# Reshaping a minibinder for a phage virion protein

Our target is a virion structural protein from unclassified Caudoviricetes.

Here is the target sequence: MNLSQFAKLMHDRANSLPERVNKVKIEVATAGLFALARSTPVDTGQAVSNWRVGIGQAVSGVREAYVPGSDRSTEEANRMAMLEAAKRPLQSAKAGQTIHLTNNLDYIDDLDRGKSLQAPPGAMRPAALVVMRFRVKNAKLFTER

And here is our starting minibinder: DEDEEDEKDIEKEIVKLIKKDFVEKGKKLFNEFLKKLREDNKDKSPEKKKKIDKVIDERYKSFMNAVKKVLSKDYSDD

Folding the sequences together gives this model.
């Protein structure tokens, strides 16, 4: 390999940086969604069903539970449905676009502050942020290049 | 709100770590390239080896400066 070939290799590596950043952002967002899925109270399933992913723009509005139910009867079904619904926007995310994780329910802040018997204070968003920061530190940043 | 500010902090940390990894691996690749170049020329005269080393050092510094400039431009303006 000569100097010209080496310069091309380094140029190609530099051109891949935006995609590498984007891949890590998607991994971190996914880890955050998993934490939210596990920590969100799921009585009727509406709260967990409203964790939604927007690319470039936050999702607006409120939706019904993916799998209607009561008394935690659809807990796992709604968690899995929310995670499945997030796959398409995450797969469409491109370098330079912001990944928005939002929940537009008017009572979501009350749940996060522990005003539900099912969720102690700091159980949802603060816990998800801890998971996301841990994932950043442990993301696979190494390539053969 | 707090969620928006935290998202910006996470993105900045991701970019910082990836830039650091890029530079670190770039230096490792260049050092591996240099070791091979010196091995391929180990039977050359001392004068030729000295000239090769001087050219390599000058090219390395110039190349790393160009790489540093490229890295300083991404993401902050978009």

Every structure and binding outcome we discuss is a computer prediction, with nothing measured at the bench.

## 1. D21W and F63D

We begin with D21W in the binder's first helix and F63D in its second. By the score, this variant is far inferior to the parent, our best design so far. Originally, D21 forms a salt bridge with target R20, and F63 rests against target M10. The variant cannot be placed reliably. Losing a charge pair could hurt, as could pushing a carboxylate against methionine, but we cannot separate the two.

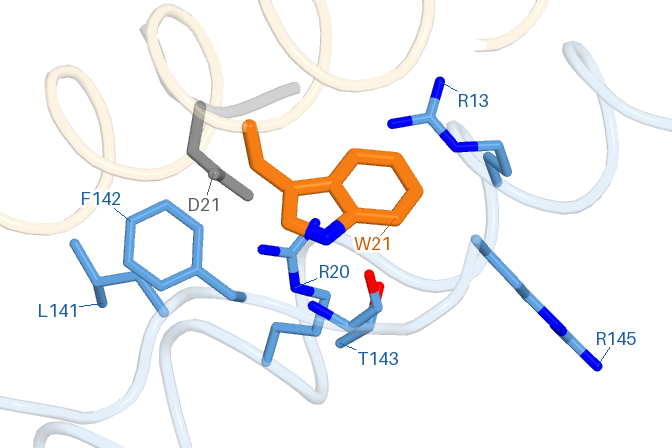
D21W is overlaid on the parent's pose near target R13, R20 and F142, with the old side chain gray, the new one orange and target residues blue. Here and below, any dashes link polar atoms that lie close in one sampled model; the text goes by what most predictions agree on, which may be fewer bonds.

## 2. L34A and D77S

Now take L34A in the first helix and D77S in the tail loop. The pair is superior by the score and gives us a new parent. Position 34 has no lasting target contact before or after. D77 has none either, but S77 hydrogen-bonds to target K25 and the Q97 backbone and lies against T98. Its neighbour D78 gains a backbone hydrogen bond with target G96. A small hydroxyl may help the tail settle here, although L34A could also contribute.

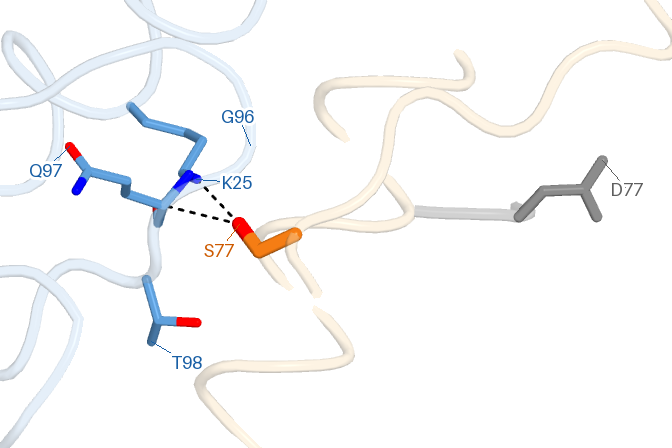
D77S is shown near target K25, Q97 and T98, with the old binder overlaid on the new pose.

## 3. E11D and I18V

E11D and I18V shorten two first-helix side chains, and the score is essentially unchanged, so we keep the parent. E11 forms a salt bridge with target K25, which D11 only grazes. I18 contacts target R20, V21 and V24, whereas V18 meets L17 and V21. Trimming seems tolerable when the charge and hydrophobic character are preserved.

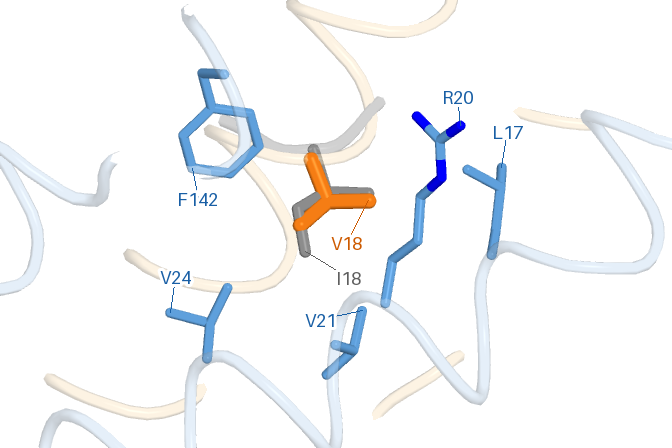
I18V appears among target L17, R20, V21 and V24.

## 4. D3K and K20L

With D3K and K20L, both in the first helix, the variant scores level with the parent and is set aside. D3 pairs with target R125; the lysine still touches that arginine but brings a like charge close. Position 20 makes no consistent contact either way. We might infer that this salt bridge at the helix tip matters little, though new contacts with target F142 elsewhere could compensate.

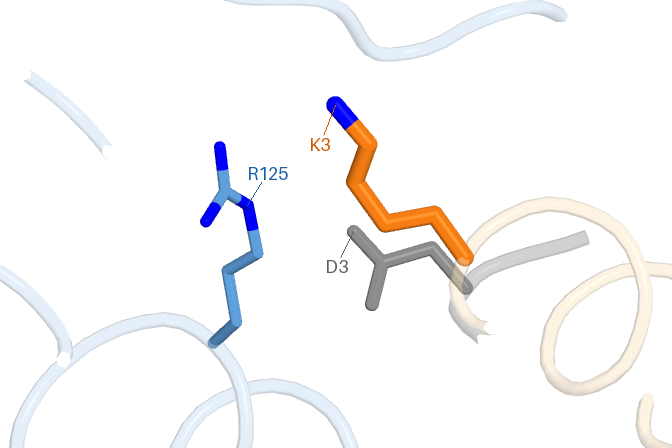
D3K is shown beside target R125.

## 5. A66E

A single mutation in the second helix, A66E, proves superior by the score, and we carry it forward. Alanine has no stable contact here, whereas glutamate reaches target A14, and binder V70 gains contact with A14 too. No new salt bridge appears, so the benefit plausibly comes from a longer side chain helping to seat this helix.

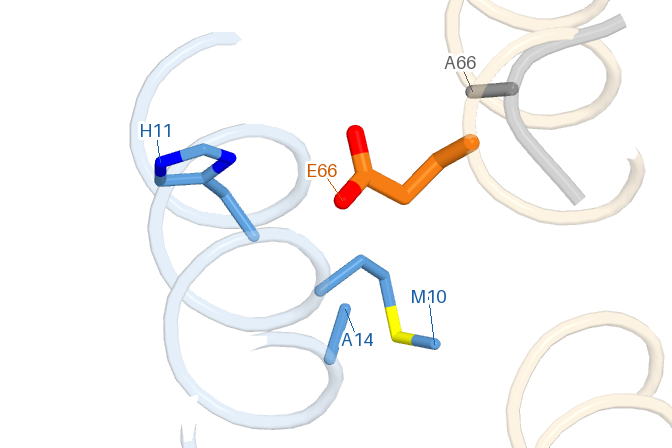
A66E is shown with target M10, H11 and A14.

## 6. L37F and Y75V

Next we combine L37F in the first helix with Y75V in the tail. The result is far inferior by the score, and we keep neither. L37 touches target L3, a contact the phenylalanine fails to hold. V75 still meets target L17 and P18, as tyrosine does, but binder V70 loses target L17 and the tail loses its bond to target G96. Valine may be too small to support the tail, or the extra bulk at 37 may be responsible.

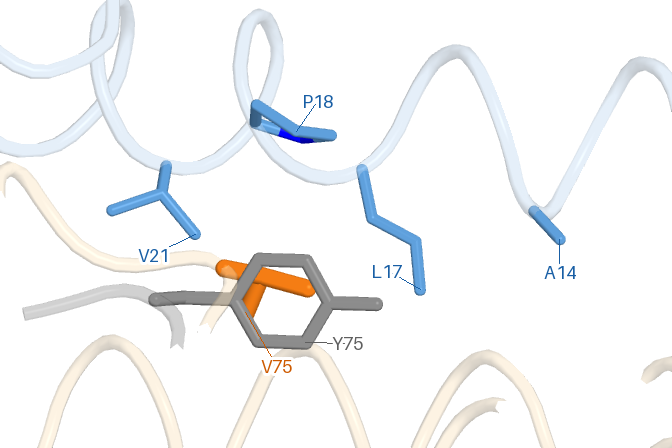
Y75V is drawn with target A14, L17, P18 and V21.

## 7. D9S and F22A

What about D9S and F22A in the first helix? They roughly tie with the parent, which stays. D9 only brushes target R133, and serine has no regular partner. F22 lies across target M10, R13, A14 and L17, while A22 just skims L141 and F142. The binder adopts a different pose, so the tie may reflect another way of docking without the ring.

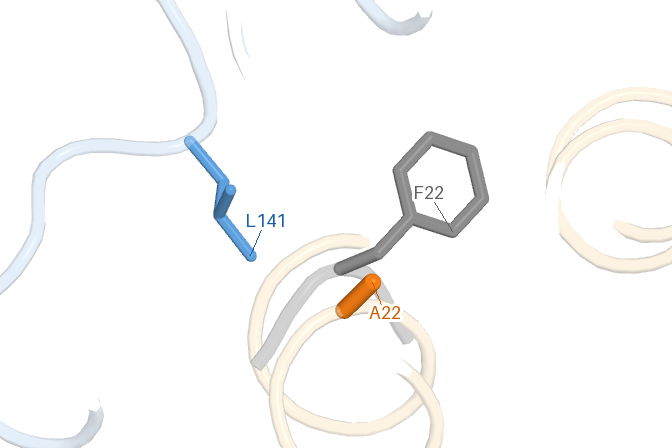
F22A appears near target L141, with the old binder superimposed on the new pose.

## 8. D78N

D78N neutralizes the side chain at the binder's C-terminus and leaves the score about where it is. Both residues bond to target G96 from backbone to backbone, which presumably makes the contact indifferent to this swap. We stay with the parent.

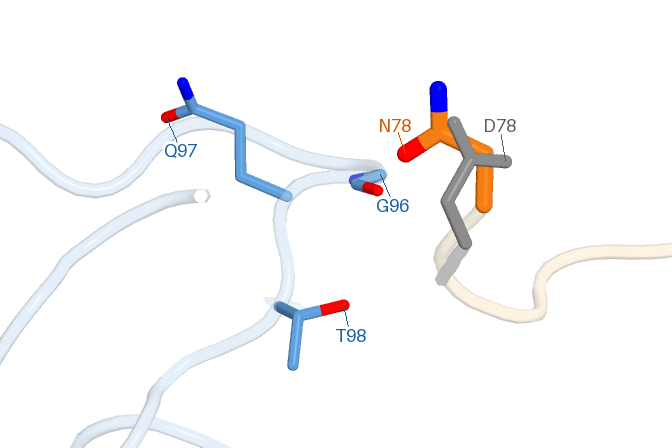
D78N sits alongside target G96, Q97 and T98.

## 9. E11L

Back in the first helix, E11L is inferior by the score, so we drop it. Leucine still touches target K25 but cannot form glutamate's salt bridge. Farther away, binder V70 loses target A14 and the tail releases target G96, despite gains around target F142 to E144. Since aspartate is tolerated in variant 3, a negative charge near this lysine may matter more than a close salt bridge.

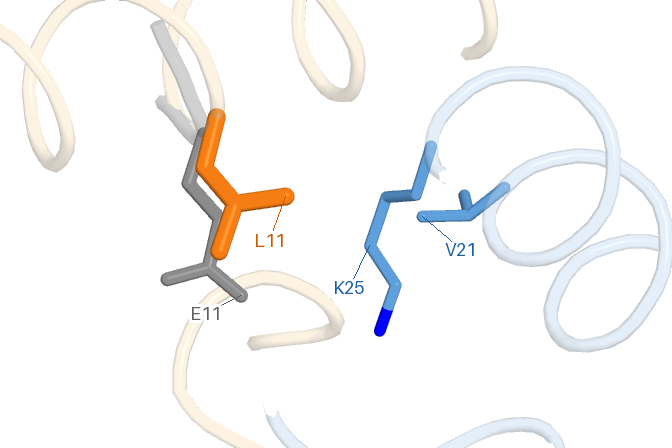
E11L is shown with target V21 and K25.

## 10. F22E and F30V

F22E and F30V replace two first-helix rings, and the score hardly moves; the parent stands. E22 gives up the ring's contacts with target M10 and A14, keeps R13 and L17, and forms salt bridges with R13 and R20. V30 touches target F6, as F30 does. Charge pairing may be making up for lost hydrophobic packing.

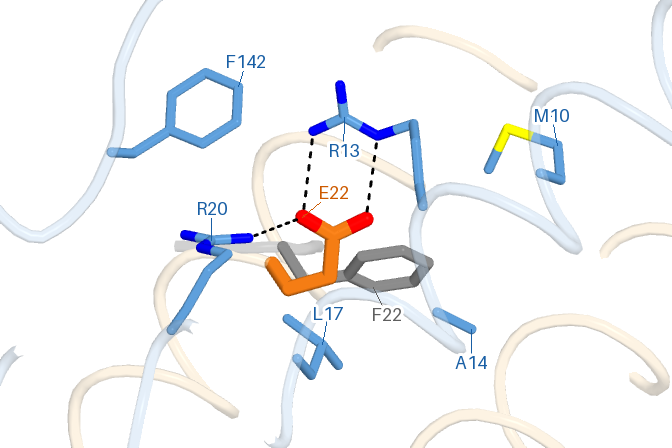
F22E is shown among target residues including R13, L17 and R20.

## 11. F22R

At the same position, F22R is far inferior by the score and is discarded. In place of phenylalanine's packing along the target helix from M10 to L17, we get no dependable pose. Repulsion from target R13 and R20 is a reasonable inference, because the variants carrying alanine or glutamate also lack the ring and hold their ground.

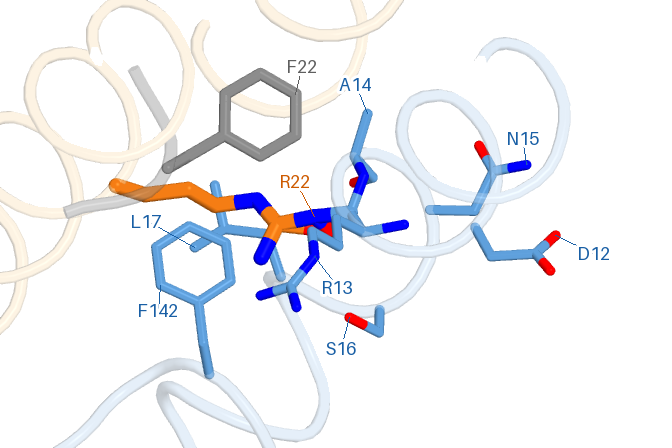
F22R is drawn near target R13, A14 and L17.

## 12. F33L and V70R

Here each helix takes one mutation, F33L and V70R. By the score the variant is greatly inferior, and the parent remains. Position 33 moves from target M1 and L3 to F6 and M10, while position 70 keeps target L17 but loses A14. The pose shifts, breaking the salt bridges from binder D6 and E11 to target R133 and K25. A long, charged arginine may fit poorly on valine's nonpolar patch, but F33L could share the blame.

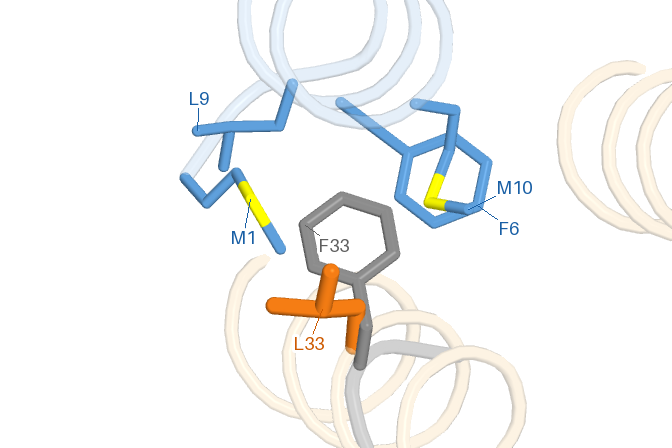
F33L appears with target M1, F6 and M10, with the old binder overlaid on the new pose.

## 13. F22V

F22V, on its own, is comparable to the parent by the score, and we leave it behind. Of the ring's target partners, valine retains only L17, and it adds L141 in a different pose. As with alanine, a small nonpolar residue here seems to be accommodated by docking another way.

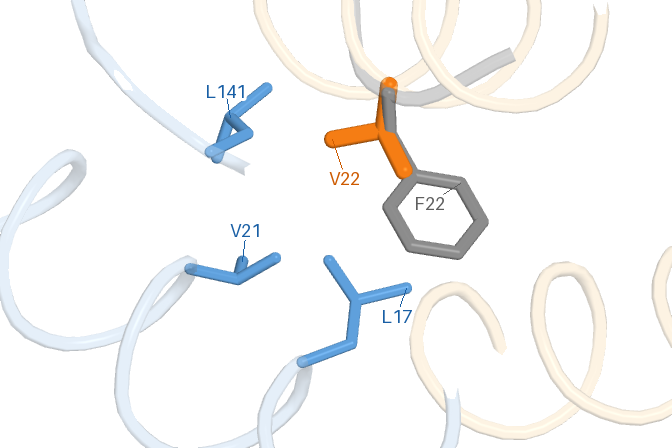
F22V is shown near target L17, V21 and L141, with the old binder placed on the new pose.

## 14. F22W and K25Y

Putting F22W and K25Y into the binder's first helix makes no appreciable difference to the score, so neither is retained. Tryptophan keeps phenylalanine's partners and hydrogen-bonds to the backbone of target M10. Binder K25 only grazes the target, whereas Y25 lies against target M10 and R13 and hydrogen-bonds to the latter. Meanwhile, binder V70 loses target A14 and L17, which may cancel those gains.

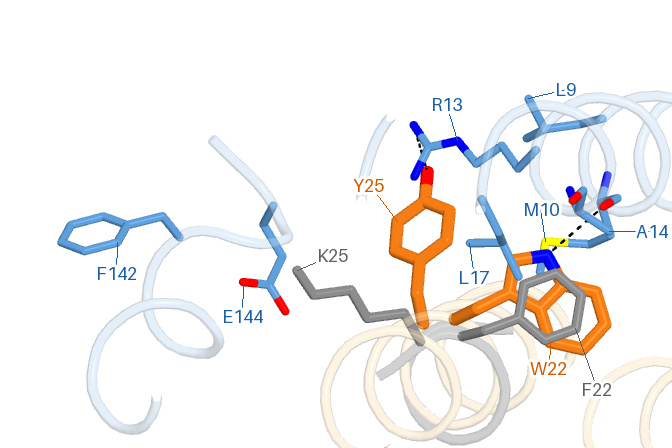
F22W and K25Y are shown with target M10, R13, A14 and L17.

## 15. F33A and D78N

We now pair F33A in the first helix with D78N in the tail. This variant is superior by the score and becomes the parent. A33 keeps the ring's contact with target L3 but leaves M1, and N78 preserves the backbone bond to target G96. Elsewhere, binder D21 and F22 engage target F142, and binder E11 adds packing against target K25. Because D78N alone changes little, F33A is the likely driver, perhaps by letting the helix settle differently.

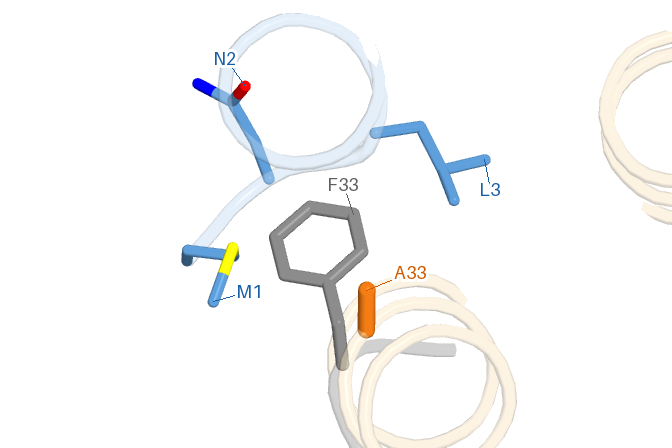
F33A is shown beside target M1, N2 and L3.

## 16. L29E and E66L

L29E in the first helix and E66L in the second give a variant inferior by the score, which we discard. Position 29 trades target M1 and F6 for M10, F142 and a salt bridge with R13. L66 keeps target A14 and adds P18. However, the pose shifts, separating binder E11 from target K25 and binder I14 from target V24. Those losses may outweigh the local gains, though we cannot assign them to either mutation.

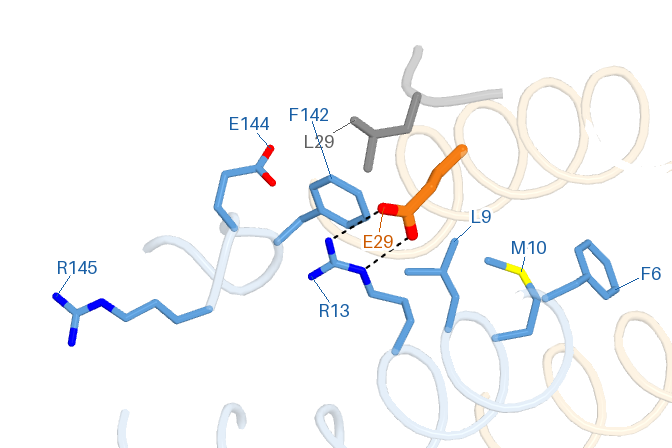
L29E is drawn among target F6, M10, R13 and F142.

## 17. D3L and L29F

The score puts D3L with L29F, both in the first helix, on a par with the parent, which we keep. At position 3, leucine exchanges the salt bridge with target R125 for packing against L101, R125 and L129. F29 retains target M1 and F6 and adds L9 and R13. Binder D21, F22 and K25 all lose interactions with target F142, possibly offsetting the broader packing.

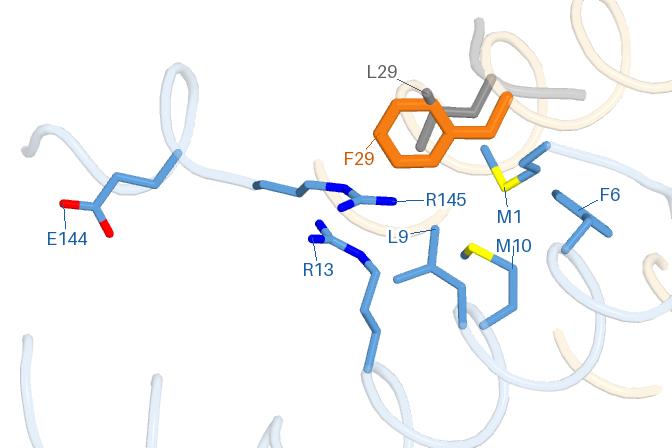
L29F appears with target M1, F6, L9 and R13.

## 18. R59F and S77D

Consider R59F in the second helix together with S77D in the tail. By the score they are inferior, and the parent stays. R59 hydrogen-bonds to target S4 and the L3 backbone; phenylalanine rests on L3, S4 and A7 but cannot supply those bonds. D77 replaces serine's hydrogen bond to target K25 with a salt bridge and adds bonds to T98. The tail's contacts therefore do not explain the decline. Losing arginine's bonds might, as might the loss of packing on target F142, but neither mutation is tested alone.

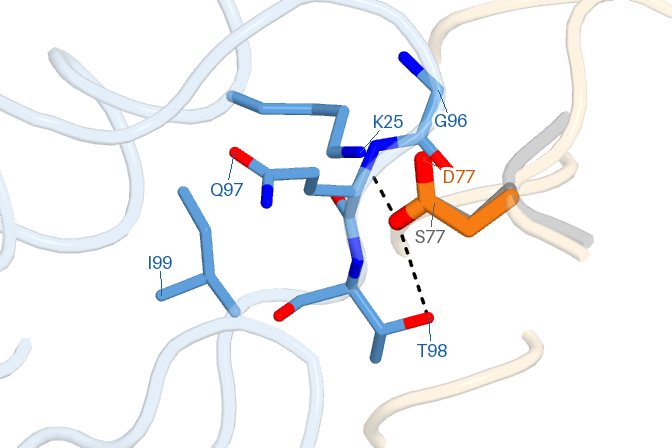
S77D is shown with target K25, G96, Q97 and T98.

## What this target asks of a binder

Our best design is variant 15, far superior to the start by the score. It carries F33A, L34A, A66E, D77S and D78N.

Here is its sequence: DEDEEDEKDIEKEIVKLIKKDFVEKGKKLFNEAAKKLREDNKDKSPEKKKKIDKVIDERYKSFMNEVKKVLSKDYSSN

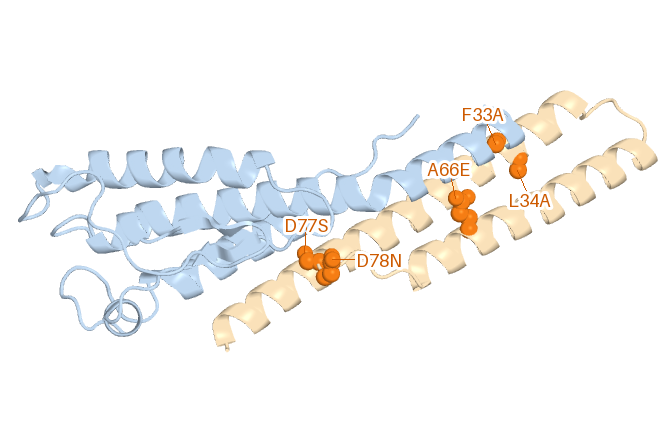
The whole final complex shows the target in pale blue and the binder in pale orange, with side chains that differ from the start as orange spheres.

The predictions favor a long hydrophobic face on the first helix. Binder I10, I14, V15, L17 and I18 cover a target surface that includes V21, V24, M132 and V136. Farther along, binder F22, L29, F30, F63, V70 and Y75 meet the target's N-terminal stretch, including F6, M10, A14 and L17. Several of these positions are never varied, so their support comes from the modelled structure alone.

Around that face, the predictions favor an acidic residue at binder position 11 opposite target K25, a small alanine at 33, and glutamate at 66 reaching target A14. With less certainty, they favor hydrogen bonding from binder R59 and S77, and a tail whose backbone meets target G96. Binder position 3 is permissive, and 22 accepts aromatic, small or acidic side chains, sometimes in another pose.

They argue against arginine at 22 and leucine at 11. Paired mutations also suggest caution about putting charge at 29, 63 or 70, or shrinking Y75. Throughout, an added local contact deserves to be weighed against what the rest of the predicted interface gives up.